The target is a bacterial 6,7-dimethyl-8-ribityllumazine synthase: MSSADKNLSSYSGEIPNLSSRVFGIVVAEWNEEITEPLYEGAVEVLLKHGIPKANIIRTNVPGTFELSLGAQWLAMKKGVDAVICLGCVIQGETRHFDFICNAVSIGITEVNLKFNKPVIFGVLTTDNKEQAFDRAGGKHGNKGDEAAITALKMLAQTI

The starting design is a 65-residue minibinder: VVSEKGMERLRRTAARREEKYRVKAPPAETVTDDFLPSGGLAPQARARDGLYWLVLMLKKYEAAQ

This is the structural model for those sequences.
Amino acid sequence: MSSADKNLSSYSGEIPNLSSRVFGIVVAEWNEEITEPLYEGAVEVLLKHGIPKANIIRTNVPGTFELSLGAQWLAMKKGVDAVICLGCVIQGETRHFDFICNAVSIGITEVNLKFNKPVIFGVLTTDNKEQAFDRAGGKHGNKGDEAAITALKMLAQTI
Amino acid sequence: VVSEKGMERLRRTAARREEKYRVKAPPAETVTDDFLPSGGLAPQARARDGLYWLVLMLKKYEAAQ
């Protein structure tokens, strides 16, 4: 098997068996027409990599600002190995775009470090909804798929 | 290019929102980017806006195939 094939397109072949690992997914309800496709993408990636559905725990929070506390609730559970945060912030939909984006970025980082667990930033921050749809399964891929791959890679790290 | 799997996810999201909020997606022929929703904060109003966007994006992606 060539190294290029291993690294570029086939993470399922290169990621160690993680089937016993447990994933929390925190989904923001604000912009759920975008965050639900993100969630489906993340779940499908985890299932493809051998994670049983029973090992995927979902929690909803009202909006992207609440993702950090939702992530903490899941990360503090001894049996949860990684958390994926899914949200969407559209500029002009809220007067506080930069504030929300900064707050959630810092908050998620803090949960990572506090609990020493992967807590993945799967948050779209776009100028408009079309750009968000394009990255939630549209023409630019799915941020939820990417977030799940990142969670798997973080758990696969040898320390 | 949007995969058929990606299109199916968007259709499924639309169907779940119709059921959850008891609202109907607008007919595709009435949906254009000339009349983007600016609805209120009430849950059903937000659900209708989301369905409008889902139909709009499905139309755009289907046209690009």

The site on the target combines a glutamate-rich helix (E32, E33, E36, P37, E40, E44), a second helix (K129, E130, F133, D134), the loop from A136 to K139, and W30 in another loop. The binder's first helix lies mainly along the glutamates, and its second faces the region around F133. All structures and effects on binding described here come from computation, not from experiment.

The first variant combines K5R and L10F in the binder's first helix and is predicted to bind much more tightly. R5 keeps the lysine's salt bridge to target E44, though it sits near the like charge of K48. L10 packs against target P37 and F133, and the larger phenylalanine also reaches A136, G137 and G138. Glycines leave backbone exposed for a flat ring to rest on, which may explain the gain, although this pair alone cannot apportion the credit. Binder K60 loses its packing on E130, and Y61 its hydrogen bond to the F133 backbone. Both substitutions enter the running best.

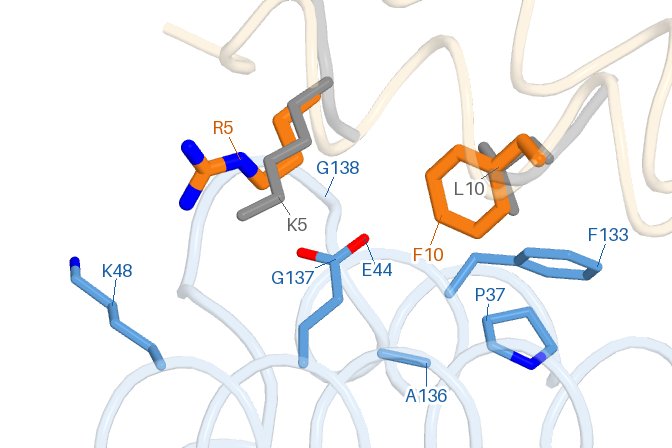
K5R and L10F near target P37, E44, K48, F133 and A136 to G138, with old side chains gray, new ones orange and target residues blue. Only one of the repeated predictions is pictured each time, with dashes for its possible hydrogen bonds; a bond that most other predictions lack is treated as absent in the text.

With G6Q and Y61K, predicted binding is far weaker, and no reliable pose emerges. In the running best, G6 only grazes target G137, while Y61 on the second helix hydrogen-bonds to D134 and packs against G138. Glutamine may crowd the loop, or lysine may be a poor replacement for the ring. Neither is kept.

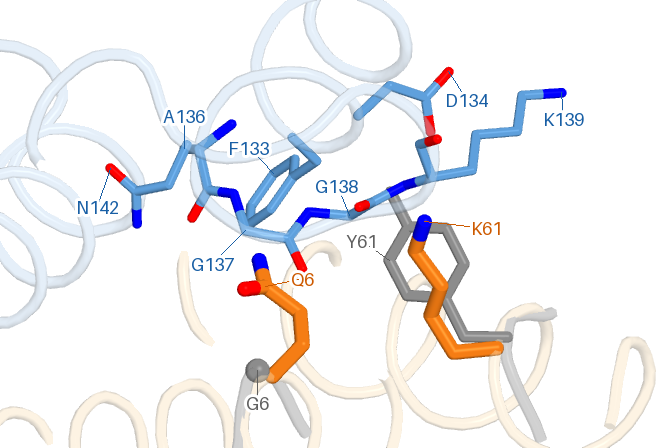
G6Q and Y61K overlaid on the earlier pose, near target F133, D134 and A136 to K139.

Pairing F10M with R46S also gives much weaker predicted binding, with no dependable placement on the target. Flexible methionine replaces the ring that spans P37, F133 and the loop, and serine is probably too short to match R46's packing on target W30. Either loss could be responsible.

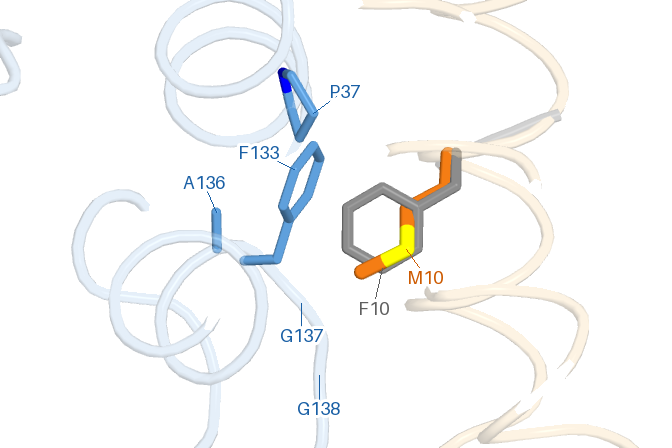
F10M beside target P37, F133 and A136 to G138.

R16E, in the first helix, is predicted to bind far more weakly. The arginine forms a salt bridge with target E40, so reversing its charge would put two acids face to face. Repulsion is a likely cause, though the variant yields no trustworthy pose to inspect.

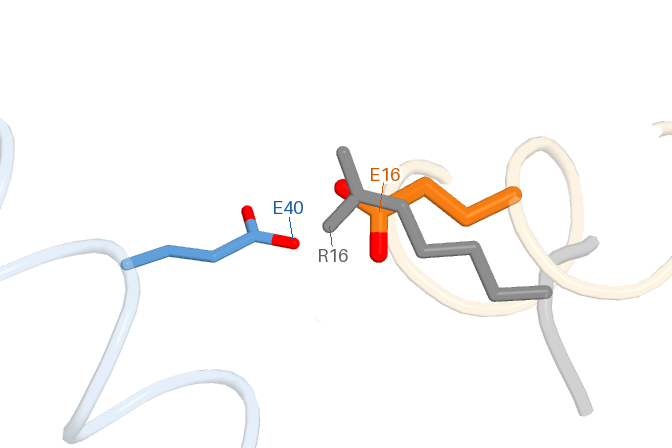
R16E overlaid on the earlier pose, with target E40.

R5K leaves predicted binding essentially unchanged. The restored lysine packs against target E44 and keeps the salt bridge, so either basic residue seems to serve. This variant differs from the start only by L10F, which points to the phenylalanine as the source of the earlier gain. The running best retains R5.

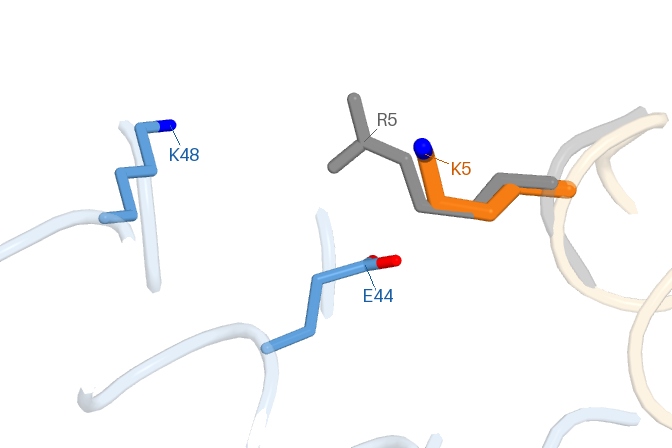
R5K beside target E44 and K48.

R9Y likewise makes little difference to predicted binding. Binder R9 packs on target E40 and forms salt bridges with E44 and D145. Tyrosine instead hydrogen-bonds to E44 and lies against P37, E40 and G41, while binder T13 gains contact with E33 and E36. The new contacts appear to offset the lost charge pairs, and the substitution is not adopted.

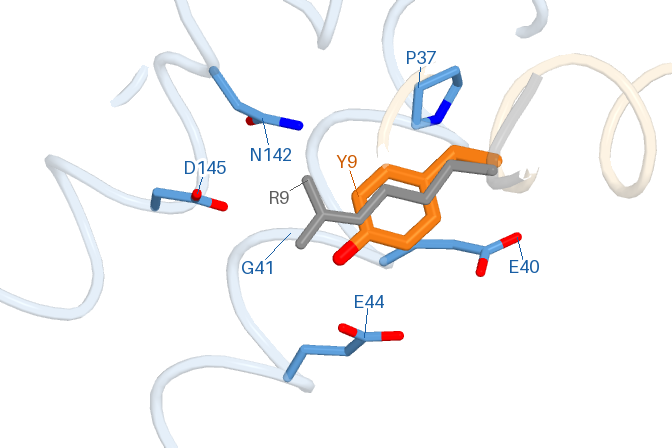
R9Y among target P37, E40, G41, E44 and D145.

The R9N variant is predicted to bind more tightly. Asparagine also gives up the salt bridges, but packs against target P37 and E40 and hydrogen-bonds to the P37 backbone. A short polar side chain may fit this spot more comfortably than a long or bulky one, and positive charge appears dispensable here despite the acidic surroundings. N9 joins the running best.

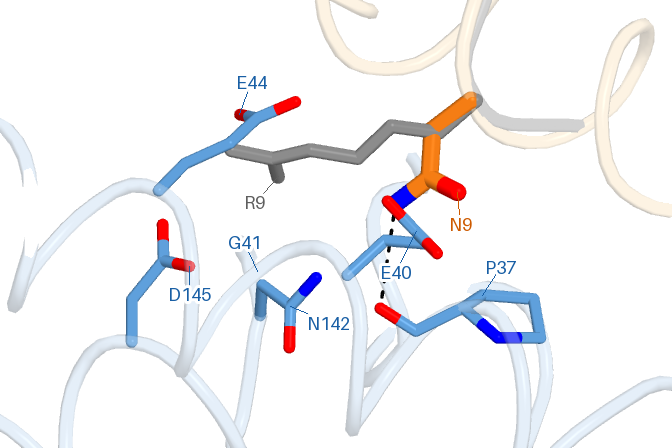
R9N among target P37, E40, G41, E44 and D145.

A64E, near the end of the second helix, sharply weakens predicted binding and leaves the pose uncertain. A64 has no consistent contact with the target, so the contacts do not explain this. Added negative charge near an acidic site is one possibility.

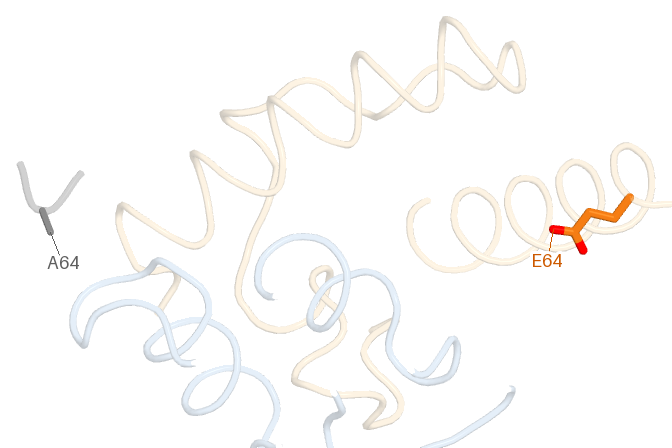
A64E overlaid on the earlier pose, with no target residue close enough to draw.

R17P is predicted to bind much more weakly, and the model cannot place it with confidence. Binder R17 packs against target E32 and E36 and forms a salt bridge with E32. Besides removing that side chain, proline lacks the backbone NH a helix needs, so it probably distorts the first helix.

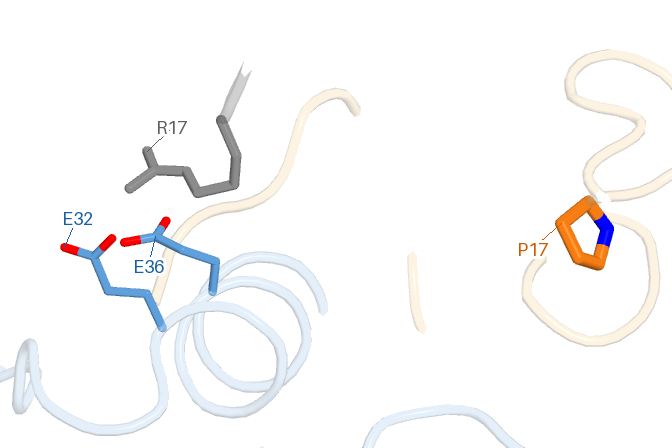
R17P overlaid on the earlier pose, with target E32 and E36.

For Y61N, the prediction is again far weaker binding, without a settled pose. Asparagine can form hydrogen bonds, but probably lacks the reach and flat surface with which tyrosine engages target D134 and G138.

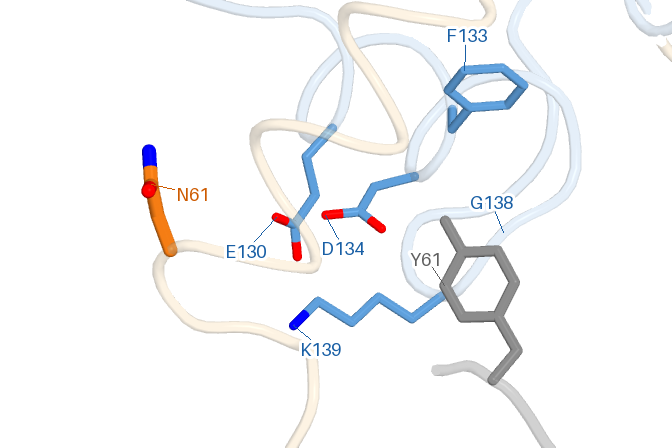
Y61N overlaid on the earlier pose, near target E130, F133, D134, G138 and K139.

T13L is predicted to bind far more weakly too. Binder T13 rests on target P37, and leucine extends that contact to E33 and E36, while K60 regains its packing on E130. However, N9, a helical turn away, loses its hydrogen bond and its packing on P37 and E40. The bulkier residue may prop the helix away from the target, so extra contacts at one position can come at a neighbour's expense.

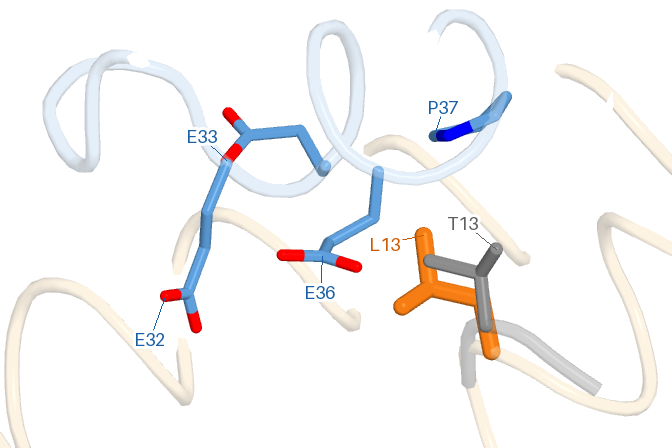
T13L beside target E32, E33, E36 and P37.

Y61T brings a large drop in predicted binding, and no convincing pose is found. Threonine retains a hydroxyl but holds it close to the backbone, presumably out of reach of target D134, and offers no ring to G138. Together with Y61N, this suggests that polarity alone cannot replace the tyrosine.

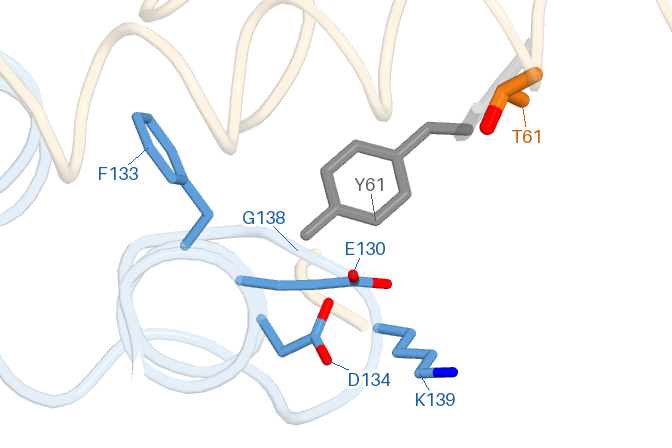
Y61T overlaid on the earlier pose, near target E130, F133, D134, G138 and K139.

With K20L, the binder is predicted to hold about as tightly as the running best. The lysine's salt bridge to target E32 disappears, and leucine makes no lasting contact in its place, so that bridge seems to contribute little. K20 stays.

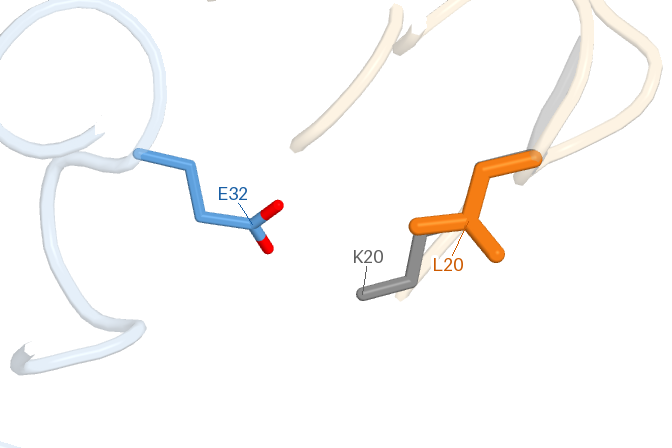
K20L with target E32.

Tighter binding is predicted for R17I. Isoleucine gives up the salt bridge to target E32 and packs on E32 and E33 rather than E32 and E36. Meanwhile, binder T13 gains contact with E33, and R16 forms a new salt bridge to E36. Glutamates have nonpolar stems that can accommodate a hydrophobic neighbour, and removing the long arginine may free E36 for R16. The result also suggests that proline's problem lay in the backbone rather than the lost charge. I17 is carried forward.

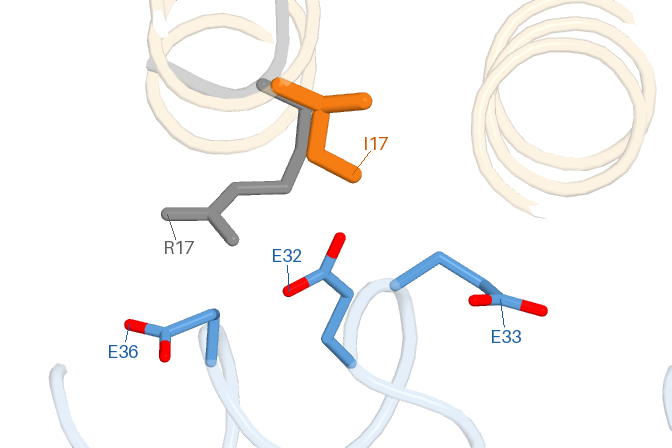
R17I beside target E32, E33 and E36.

On this new running best, R16E is once more predicted to bind far more weakly, with no reliable pose. R16 now pairs with both E36 and E40, although it lies near the target's R58. Any attraction between a glutamate and R58 seems outweighed by the acids it would face.

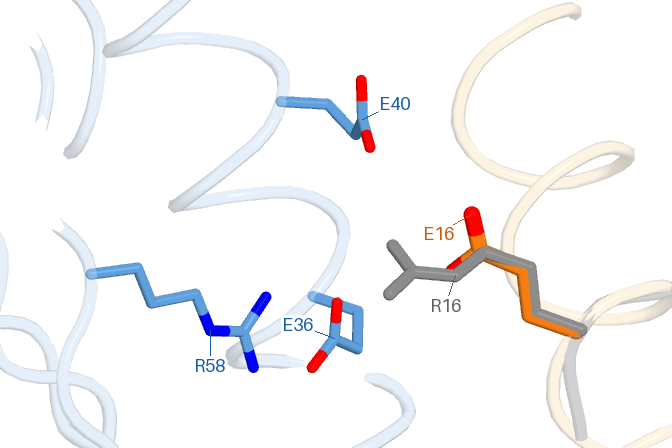
R16E overlaid on the earlier pose, with target E36, E40 and R58.

Combining F10Y with L54F gives weaker predicted binding. Y10 adds hydrogen bonds to the backbone of target F133 and A136 to G138, but no longer packs on G138. F54, on the second helix, keeps the leucine's contacts with E33 and F133 and adds P37, while binder T13 loses E33. Burying a hydroxyl has a cost, and another ring may crowd the patch, but the two effects cannot be separated. Neither substitution is kept.

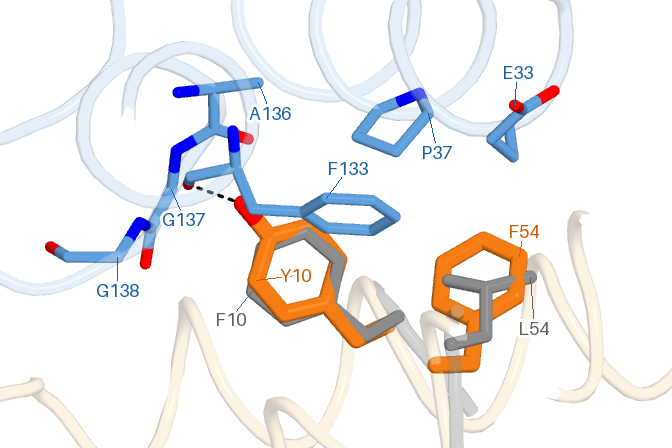
F10Y and L54F among target E33, P37, F133 and A136 to G138.

The best design overall carries K5R, R9N, L10F and R17I, and is predicted to bind much more tightly than the start, with a confidently modelled interface: VVSERGMENFRRTAARIEEKYRVKAPPAETVTDDFLPSGGLAPQARARDGLYWLVLMLKKYEAAQ

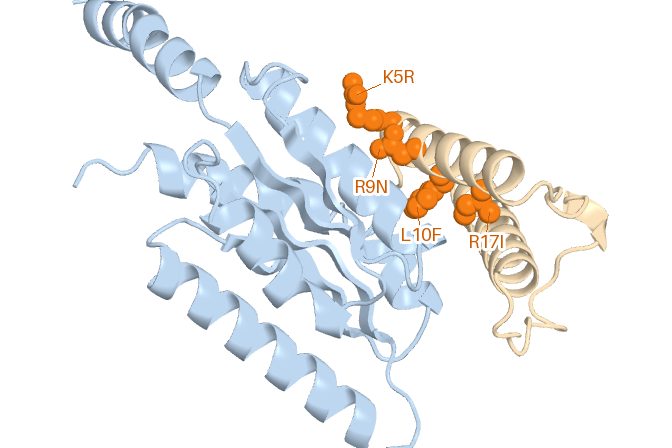
The whole final complex, with the target pale blue, the binder pale orange and side chains that differ from the start as orange spheres.

For this target, the predictions favor a binder that covers P37, F133 and the glycine-rich loop with phenylalanine at position 10, and holds D134 and G138 with tyrosine at 61. Binder W53, L54 and M57 also pack around F133, and R46 rests on W30, though none was tested alone.

Along the target's acidic helix, positive charge is favored selectively. Position 16 wants arginine facing E36 and E40, position 5 accepts lysine or arginine, and the charge at 20 is optional. Position 17 does better with hydrophobic isoleucine, and 13 with threonine than with bulkier leucine. Position 9 prefers the small, polar asparagine, although its contacts do not persist in the final model, leaving the reason uncertain. The predictions argue against glutamate at 16 or 64, proline at 17, short polar replacements for Y61, and assuming that more contacts mean a better fit.